# Side-chain preferences of a nanobody at a methyltransferase DNA-binding domain

A lone cysteine, set among loops and flanked by helices, marks the site studied here. It belongs to the target, a methylated-DNA-[protein]-cysteine S-methyltransferase DNA binding domain-containing protein. The binder is a nanobody of 113 residues.

Target sequence: MTPFQRKVYALLKKVPKGKVTTYGALAKKLKSSPRAVGQALRVNPYAPKVPCHRVVSSDGSIGGFRGKTQGKAVREKIGLLRKEGIKIINGRVEKSSFSF

Starting nanobody: QVQLVESGGGLVQPGRSLRLSCAASGYTLSIAYVAWYRQAPGKQRELVASISWADYIKYADSVKGRFTISRDNGKNTVYLQMNSLKPEDTAVYYCNVLADEYWGQGTQVTVSS

Predicted structure:
């Protein structure tokens, strides 16, 4: 595990059930890029204790899930987040559900 | 409560195939890092294959090209397709969720002529 991956996972551990963050917010805190954050989350061996499923796009949209940006995979992620108490309207997570 | 149940093991001849299943109840496998381990008599438990929440997959060198890990999230199940089985693959196979240290009971695979 690289030092960067460790930093990403440490920040993401702070996002509780019922809250989300974004690739952009993680990237900003680490002075990195959303793409680099995404690569670290892709290989996360500590999921779901390090909750990579709680990361969404900067505009609040669900974004991609397993390489898809629409369809069944995205609906599955929406369902998972709603089960955790996250409010999603018109495919976007409401501001009240953001941890940072 | 969390329960992981492996199935699909058995006695087969070399060169044949088996498909193992790891079904979960009380836990969502689709957001977890899930692995298959095996333990042969007198040996340490070893990683066979793993799959991340984002479908990043790893294999032990000894099984590359022969084994395929996959998931069916509608059934909350992770599979291990084992082709071209060898006597050296004989072991108890376990599924595991690393982050939460959940283990199944194991399923025996025996490959002999």

All structures and binding changes come from computational prediction, not measurement. Residues are numbered sequentially along each chain, without an antibody numbering scheme.

Initially, the nanobody's CDR2 loop places W53 against the target's C52, H53 and F65. CDR1 covers target P45, P48 and L80, while CDR3 meets target Y46 and K49. Each design modifies the current lead, at first the starting nanobody.

## 1. L98R

Binder L98, in CDR3, only grazes target P45. L98R is expected to strengthen the complex and is carried forward. The arginine packs against P45, probably because its long aliphatic stem reaches the proline ring more easily than branched leucine does.

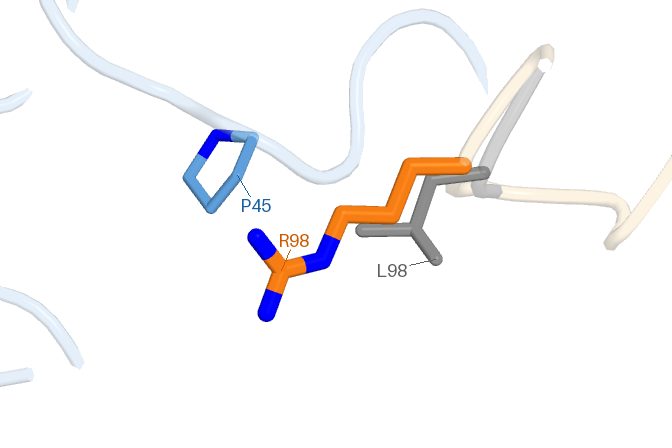
L98R beside target P45, with the old side chain gray, the new one orange and the target blue. The close-ups each come from a single predicted structure, whose polar contacts are dashed; a bond that most other predictions lack is treated as absent in the text.

## 2. S30A+A54F

Binder S30 hydrogen-bonds through its backbone to target R66, and binder A54 rests on target R42. Versus the current lead, S30A+A54F is predicted to bind better, and both mutations are kept.

A30 lightly brushes target R66 and L80, F54 packs against target L41, R42, C52 and F65, and binder W53 gains contact with L80. The ring plausibly fills a largely hydrophobic recess, although this design cannot apportion the gain.

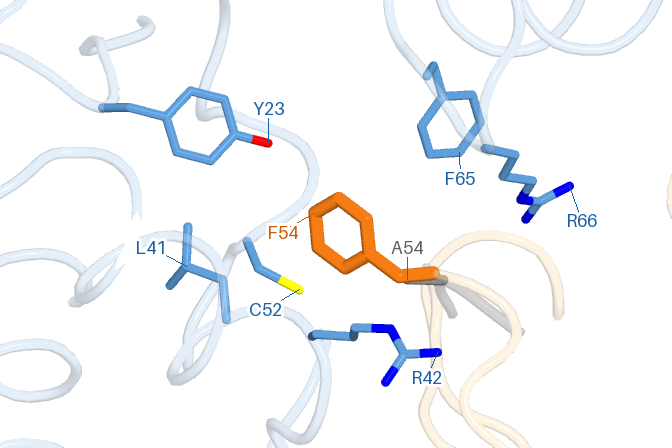
A54F among target Y23, L41, R42, C52, F65 and R66.

## 3. W53E

Binder W53 lies against target C52, H53, F65, K77 and L80, with its backbone bonded to R66. For W53E, we would expect much weaker binding than the lead's. No reliable pose emerges. Glutamate probably fits poorly because it brings charge and little nonpolar surface to a sheltered position.

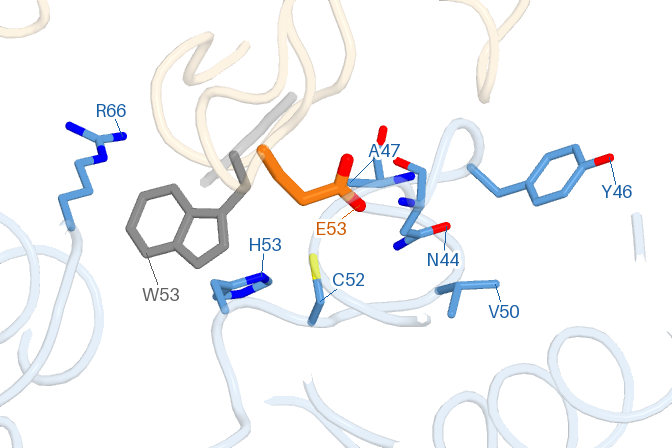
W53E superposed on the earlier pose, near target C52, H53 and R66.

## 4. A99D

Binder A99 contacts target Y46 and makes a backbone hydrogen bond to target K49. With A99D, predicted affinity falls far below the lead's, and the binder's placement becomes uncertain. Despite the nearby lysine, a carboxylate may be hard to accommodate against Y46.

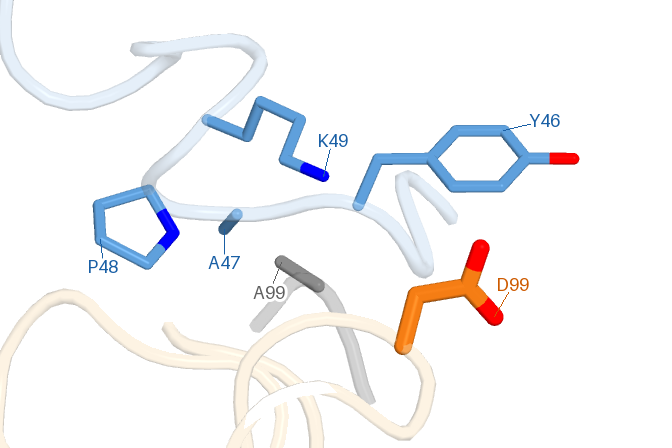
A99D beside target Y46, A47, P48 and K49.

## 5. A30L

Binder A30 sits at the fringe of target R66 and L80. The A30L form is predicted to grip the target much less tightly. L30 makes a backbone hydrogen bond to R66, so the contacts do not explain the loss, though its bulk may disturb CDR1.

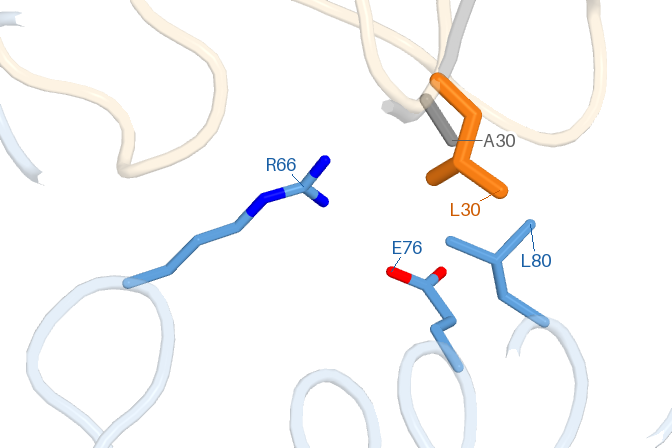
A30L near target R66, E76 and L80.

## 6. T28V+Y56K

Binder T28 skims target L80, while binder Y56 lies across target R42 and V43. T28V+Y56K is expected to weaken the complex greatly, and it yields no dependable pose. Replacing a ring with a positive charge beside R42 is a plausible cause, but neither mutation is tested alone.

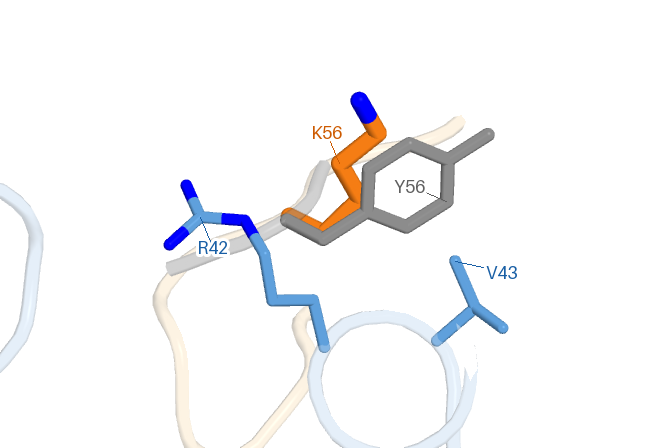
Y56K beside target R42 and V43.

## 7. Y33G+F54A

Binder Y33 covers target P45 and shares a backbone hydrogen bond with target A47. Binder F54 occupies the recess beside target C52. Relative to the lead, Y33G+F54A is predicted to bind far worse. Its pose is unresolved. Losing two rings probably removes substantial packing, and glycine may also loosen CDR1.

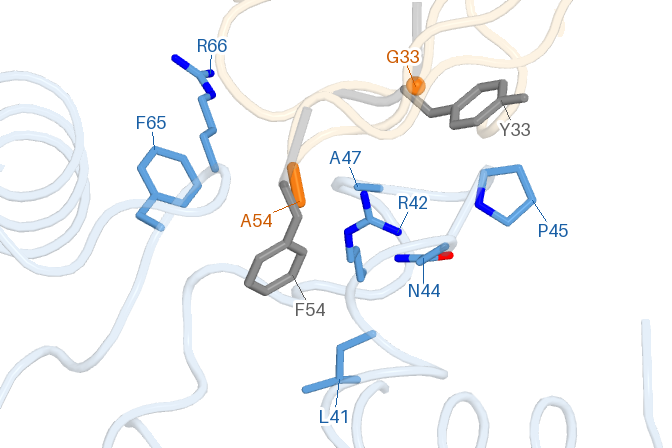
Y33G+F54A with target L41, R42, P45, A47 and F65.

## 8. Y33R+S52A

Binder Y33 rests on target P45, and binder S52 hydrogen-bonds to the backbone of target R42. For Y33R+S52A, we would expect binding far weaker than the lead's. The complex cannot be modelled with confidence, and the missing ring, the missing serine hydroxyl or the added charge could each be responsible.

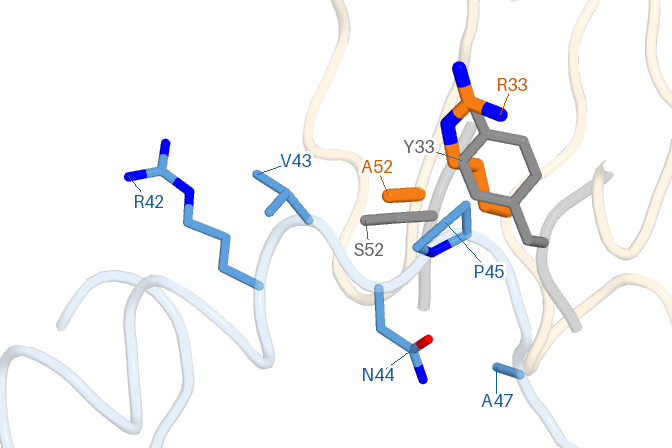
Y33R+S52A with target R42, V43, N44, P45 and A47.

## 9. A30N

Binder A30 has only marginal contact with target R66 and L80. Computed affinity is sharply diminished by A30N, with no trustworthy pose. Since polar asparagine and nonpolar leucine both fare badly, size seems more important here than polarity.

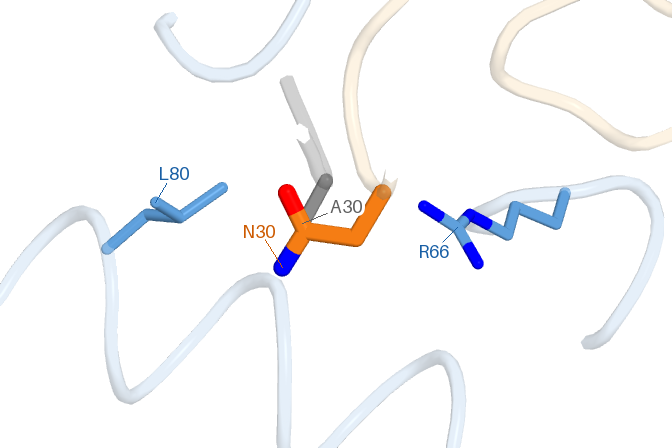
A30N near target R66 and L80.

## 10. F54L

Binder F54 touches target L41, R42, C52 and F65. The F54L form is modelled as holding the target far less tightly. Leucine retains only the R42 contact, and the salt bridge from binder D100 to target K49 disappears. Hydrophobicity alone appears insufficient to replace a broad, flat ring.

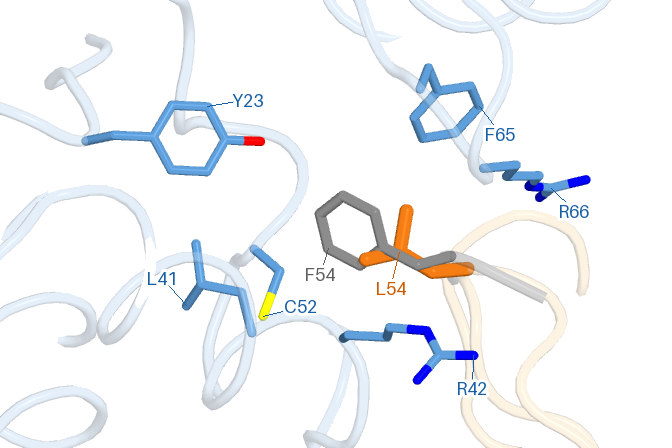
F54L among target L41, R42, C52 and F65.

## 11. I31A

Binder I31 nestles among target P48, H53 and L80. I31A is expected to weaken the complex severely. No pose is well supported, probably because a methyl group cannot span the surfaces that isoleucine joins.

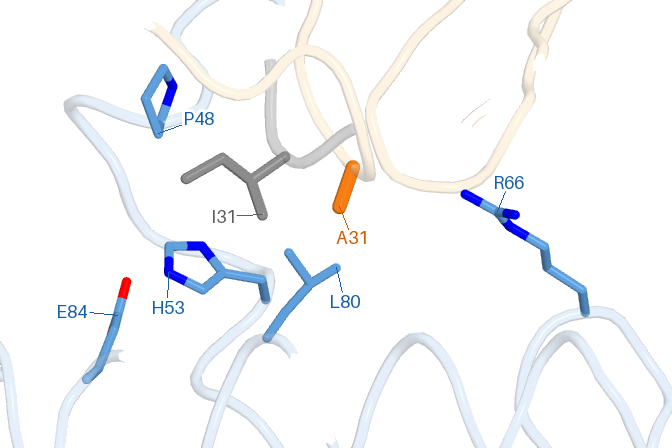
I31A superposed on the earlier pose, near target P48, H53 and L80.

## 12. D100M

Binder D100, in CDR3, forms a salt bridge with target K49. Against the lead, D100M is predicted to bind worse. Methionine packs against target P48 and K49, but binder A99 loses its backbone bond to K49. The added nonpolar contact apparently does not repay the lost polar interactions.

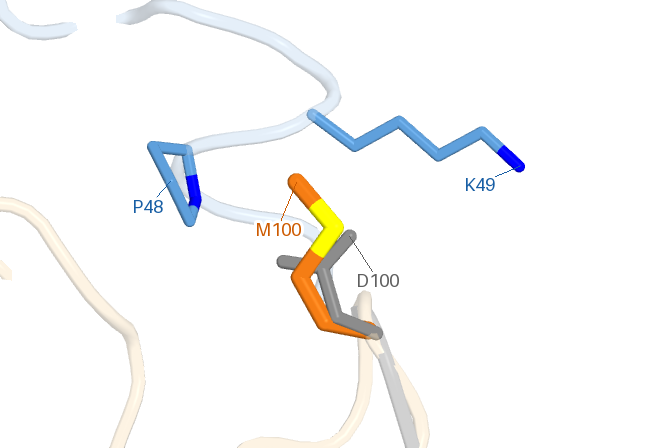
D100M beside target P48 and K49.

## 13. W53F

The lead is still design 2, whose W53 contacts target C52, H53, F65, K77 and L80. For W53F, we would expect stronger binding, and this design becomes the current lead.

F53 keeps C52, H53, F65 and the backbone bond to target R66, while giving up K77 and L80. The contacts alone do not explain the gain, but a smaller aromatic ring may settle more comfortably.

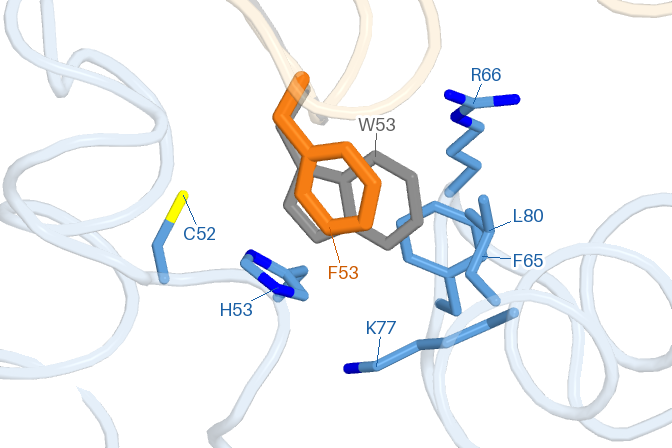
W53F among target C52, H53, F65, R66, K77 and L80.

## 14. Y27S+I31L

Binder Y27 and I31 both press on target P48, with I31 also reaching H53 and L80. Predicted affinity for Y27S+I31L drops far below the lead's, leaving the pose uncertain. Removing the ring or shifting the aliphatic branch could each spoil packing around P48.

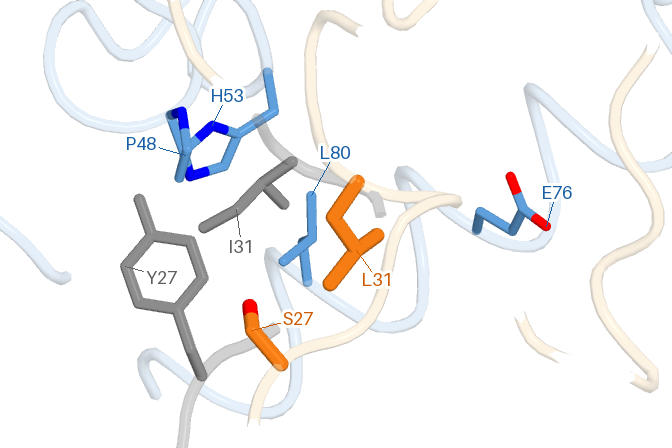
Y27S+I31L with target P48, H53, E76 and L80.

## 15. A32P

Binder A32, in CDR1, scarcely meets target A47 and P48. The A32P form is predicted to grip far less tightly and has no reliable placement. Proline may distort the backbone that positions binder I31 and Y33.

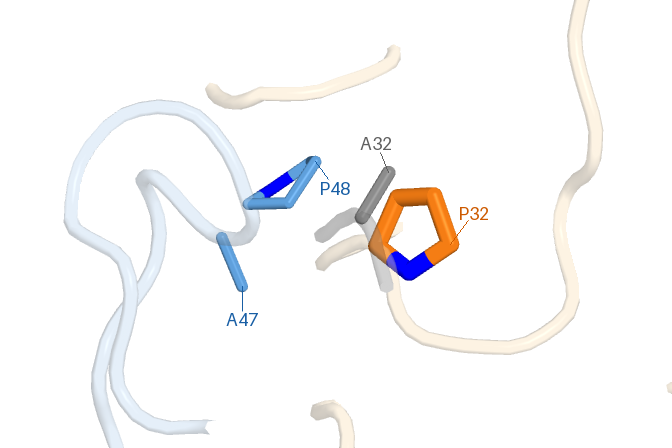
A32P beside target A47 and P48.

## 16. A32R

The same alanine, at the edge of target A47 and P48, now becomes arginine. A32R is expected to weaken the complex greatly. Again no convincing pose results, suggesting that light contact need not mean room for a long, charged side chain.

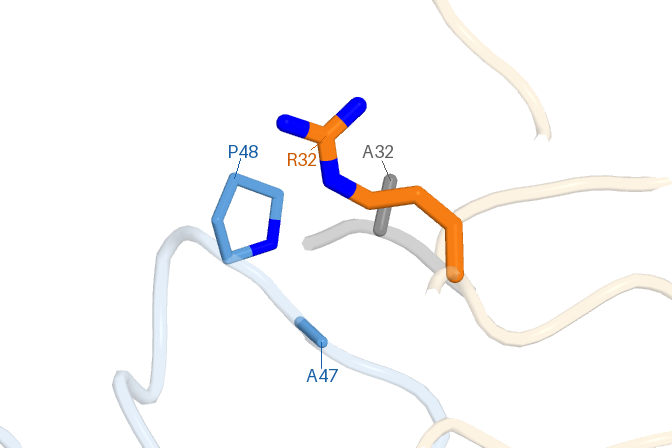
A32R beside target A47 and P48.

## 17. A32S+F54L

Binder A32 borders target A47 and P48, while binder F54 fills the recess by target C52. Versus the lead, A32S+F54L is predicted to bind far worse.

S32 remains peripheral, and L54 reaches target L41, R42 and F65 but misses C52. Binder A30 trades packing on target L80 for a backbone bond to R66, and binder A99 loses its hold on target K49. Given design 10, F54L could account for the decline, so serine's effect remains unknown.

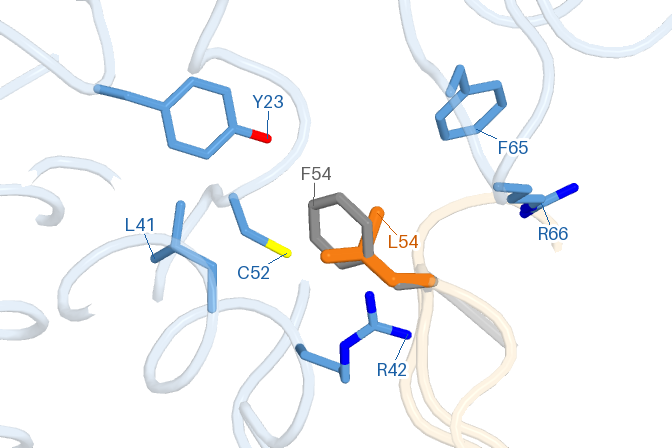
F54L among target Y23, L41, R42, C52, F65 and R66.

## 18. A99L

Binder A99 touches target Y46 and K49, bonding to the latter through its backbone. For A99L, we would expect weaker binding than the lead's. Leucine contacts target P45 and Y46 but releases K49, and binder R98 moves from target P45 to P48. The larger side chain seems to displace CDR3.

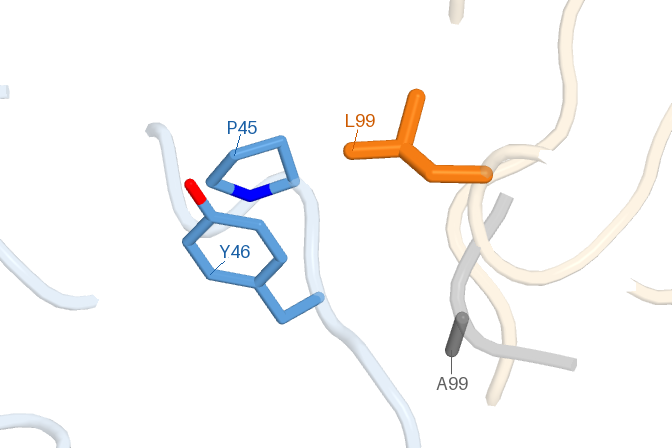
A99L near target P45 and Y46, with the old binder superposed on the new pose.

## 19. Y27W+F54Y

Binder Y27 lies on target P48, and binder F54 on target L41, R42, C52 and F65. Predicted affinity is diminished by Y27W+F54Y.

Both new rings preserve those contacts, and Y54 adds hydrogen bonds to target Y23 and the C52 backbone. Binder F53 gains target K77, but binder A99 loses its packing and bond to target K49. That loss may outweigh the additions, although neither mutation can be singled out.

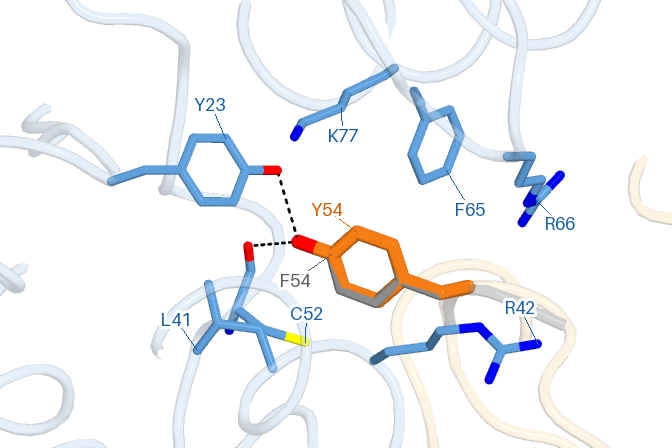
F54Y among target Y23, L41, R42, C52, F65 and K77.

## What the predictions favor

The best design overall is design 13, carrying S30A+W53F+A54F+L98R. Its interface is confidently modelled, and it is predicted to bind far better than the starting nanobody.

Final sequence: QVQLVESGGGLVQPGRSLRLSCAASGYTLAIAYVAWYRQAPGKQRELVASISFFDYIKYADSVKGRFTISRDNGKNTVYLQMNSLKPEDTAVYYCNVRADEYWGQGTQVTVSS

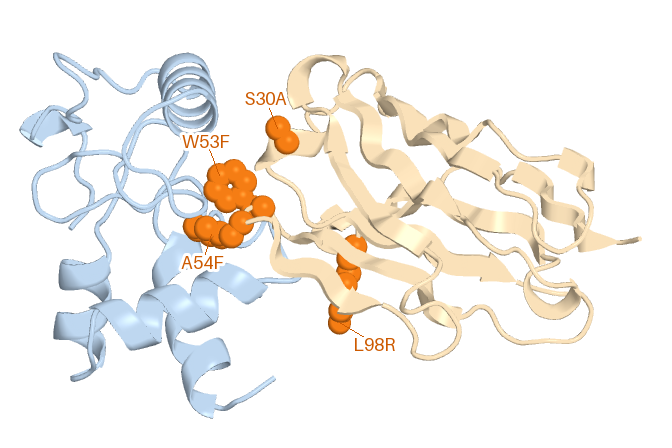
The final complex, with the target pale blue, the binder pale orange and the S30A+W53F+A54F+L98R side chains as orange spheres.

The predictions favor adjacent phenylalanines at binder positions 53 and 54, against target C52 and F65. Binder I31 links target P48, H53 and L80, and arginine at 98 reaches target P45. Alanine suits binder positions 30, 32 and 99, the last preserving a backbone bond to target K49. Aspartate is preferred to methionine at 100, although its salt bridge is not among the final contacts. The binder's Y27, Y33 and Y56 rings and S52 hydroxyl also engage the target, but their support comes only from paired mutations.

The changes to avoid in the binder are negative charge at 53 or 99, leucine at 54, truncation at 31, added bulk at 30 or 99, and proline or arginine at 32. Overall, the modelled site prefers compact aromatic rings around its cysteine and small side chains where the binder's loops pass close to the target.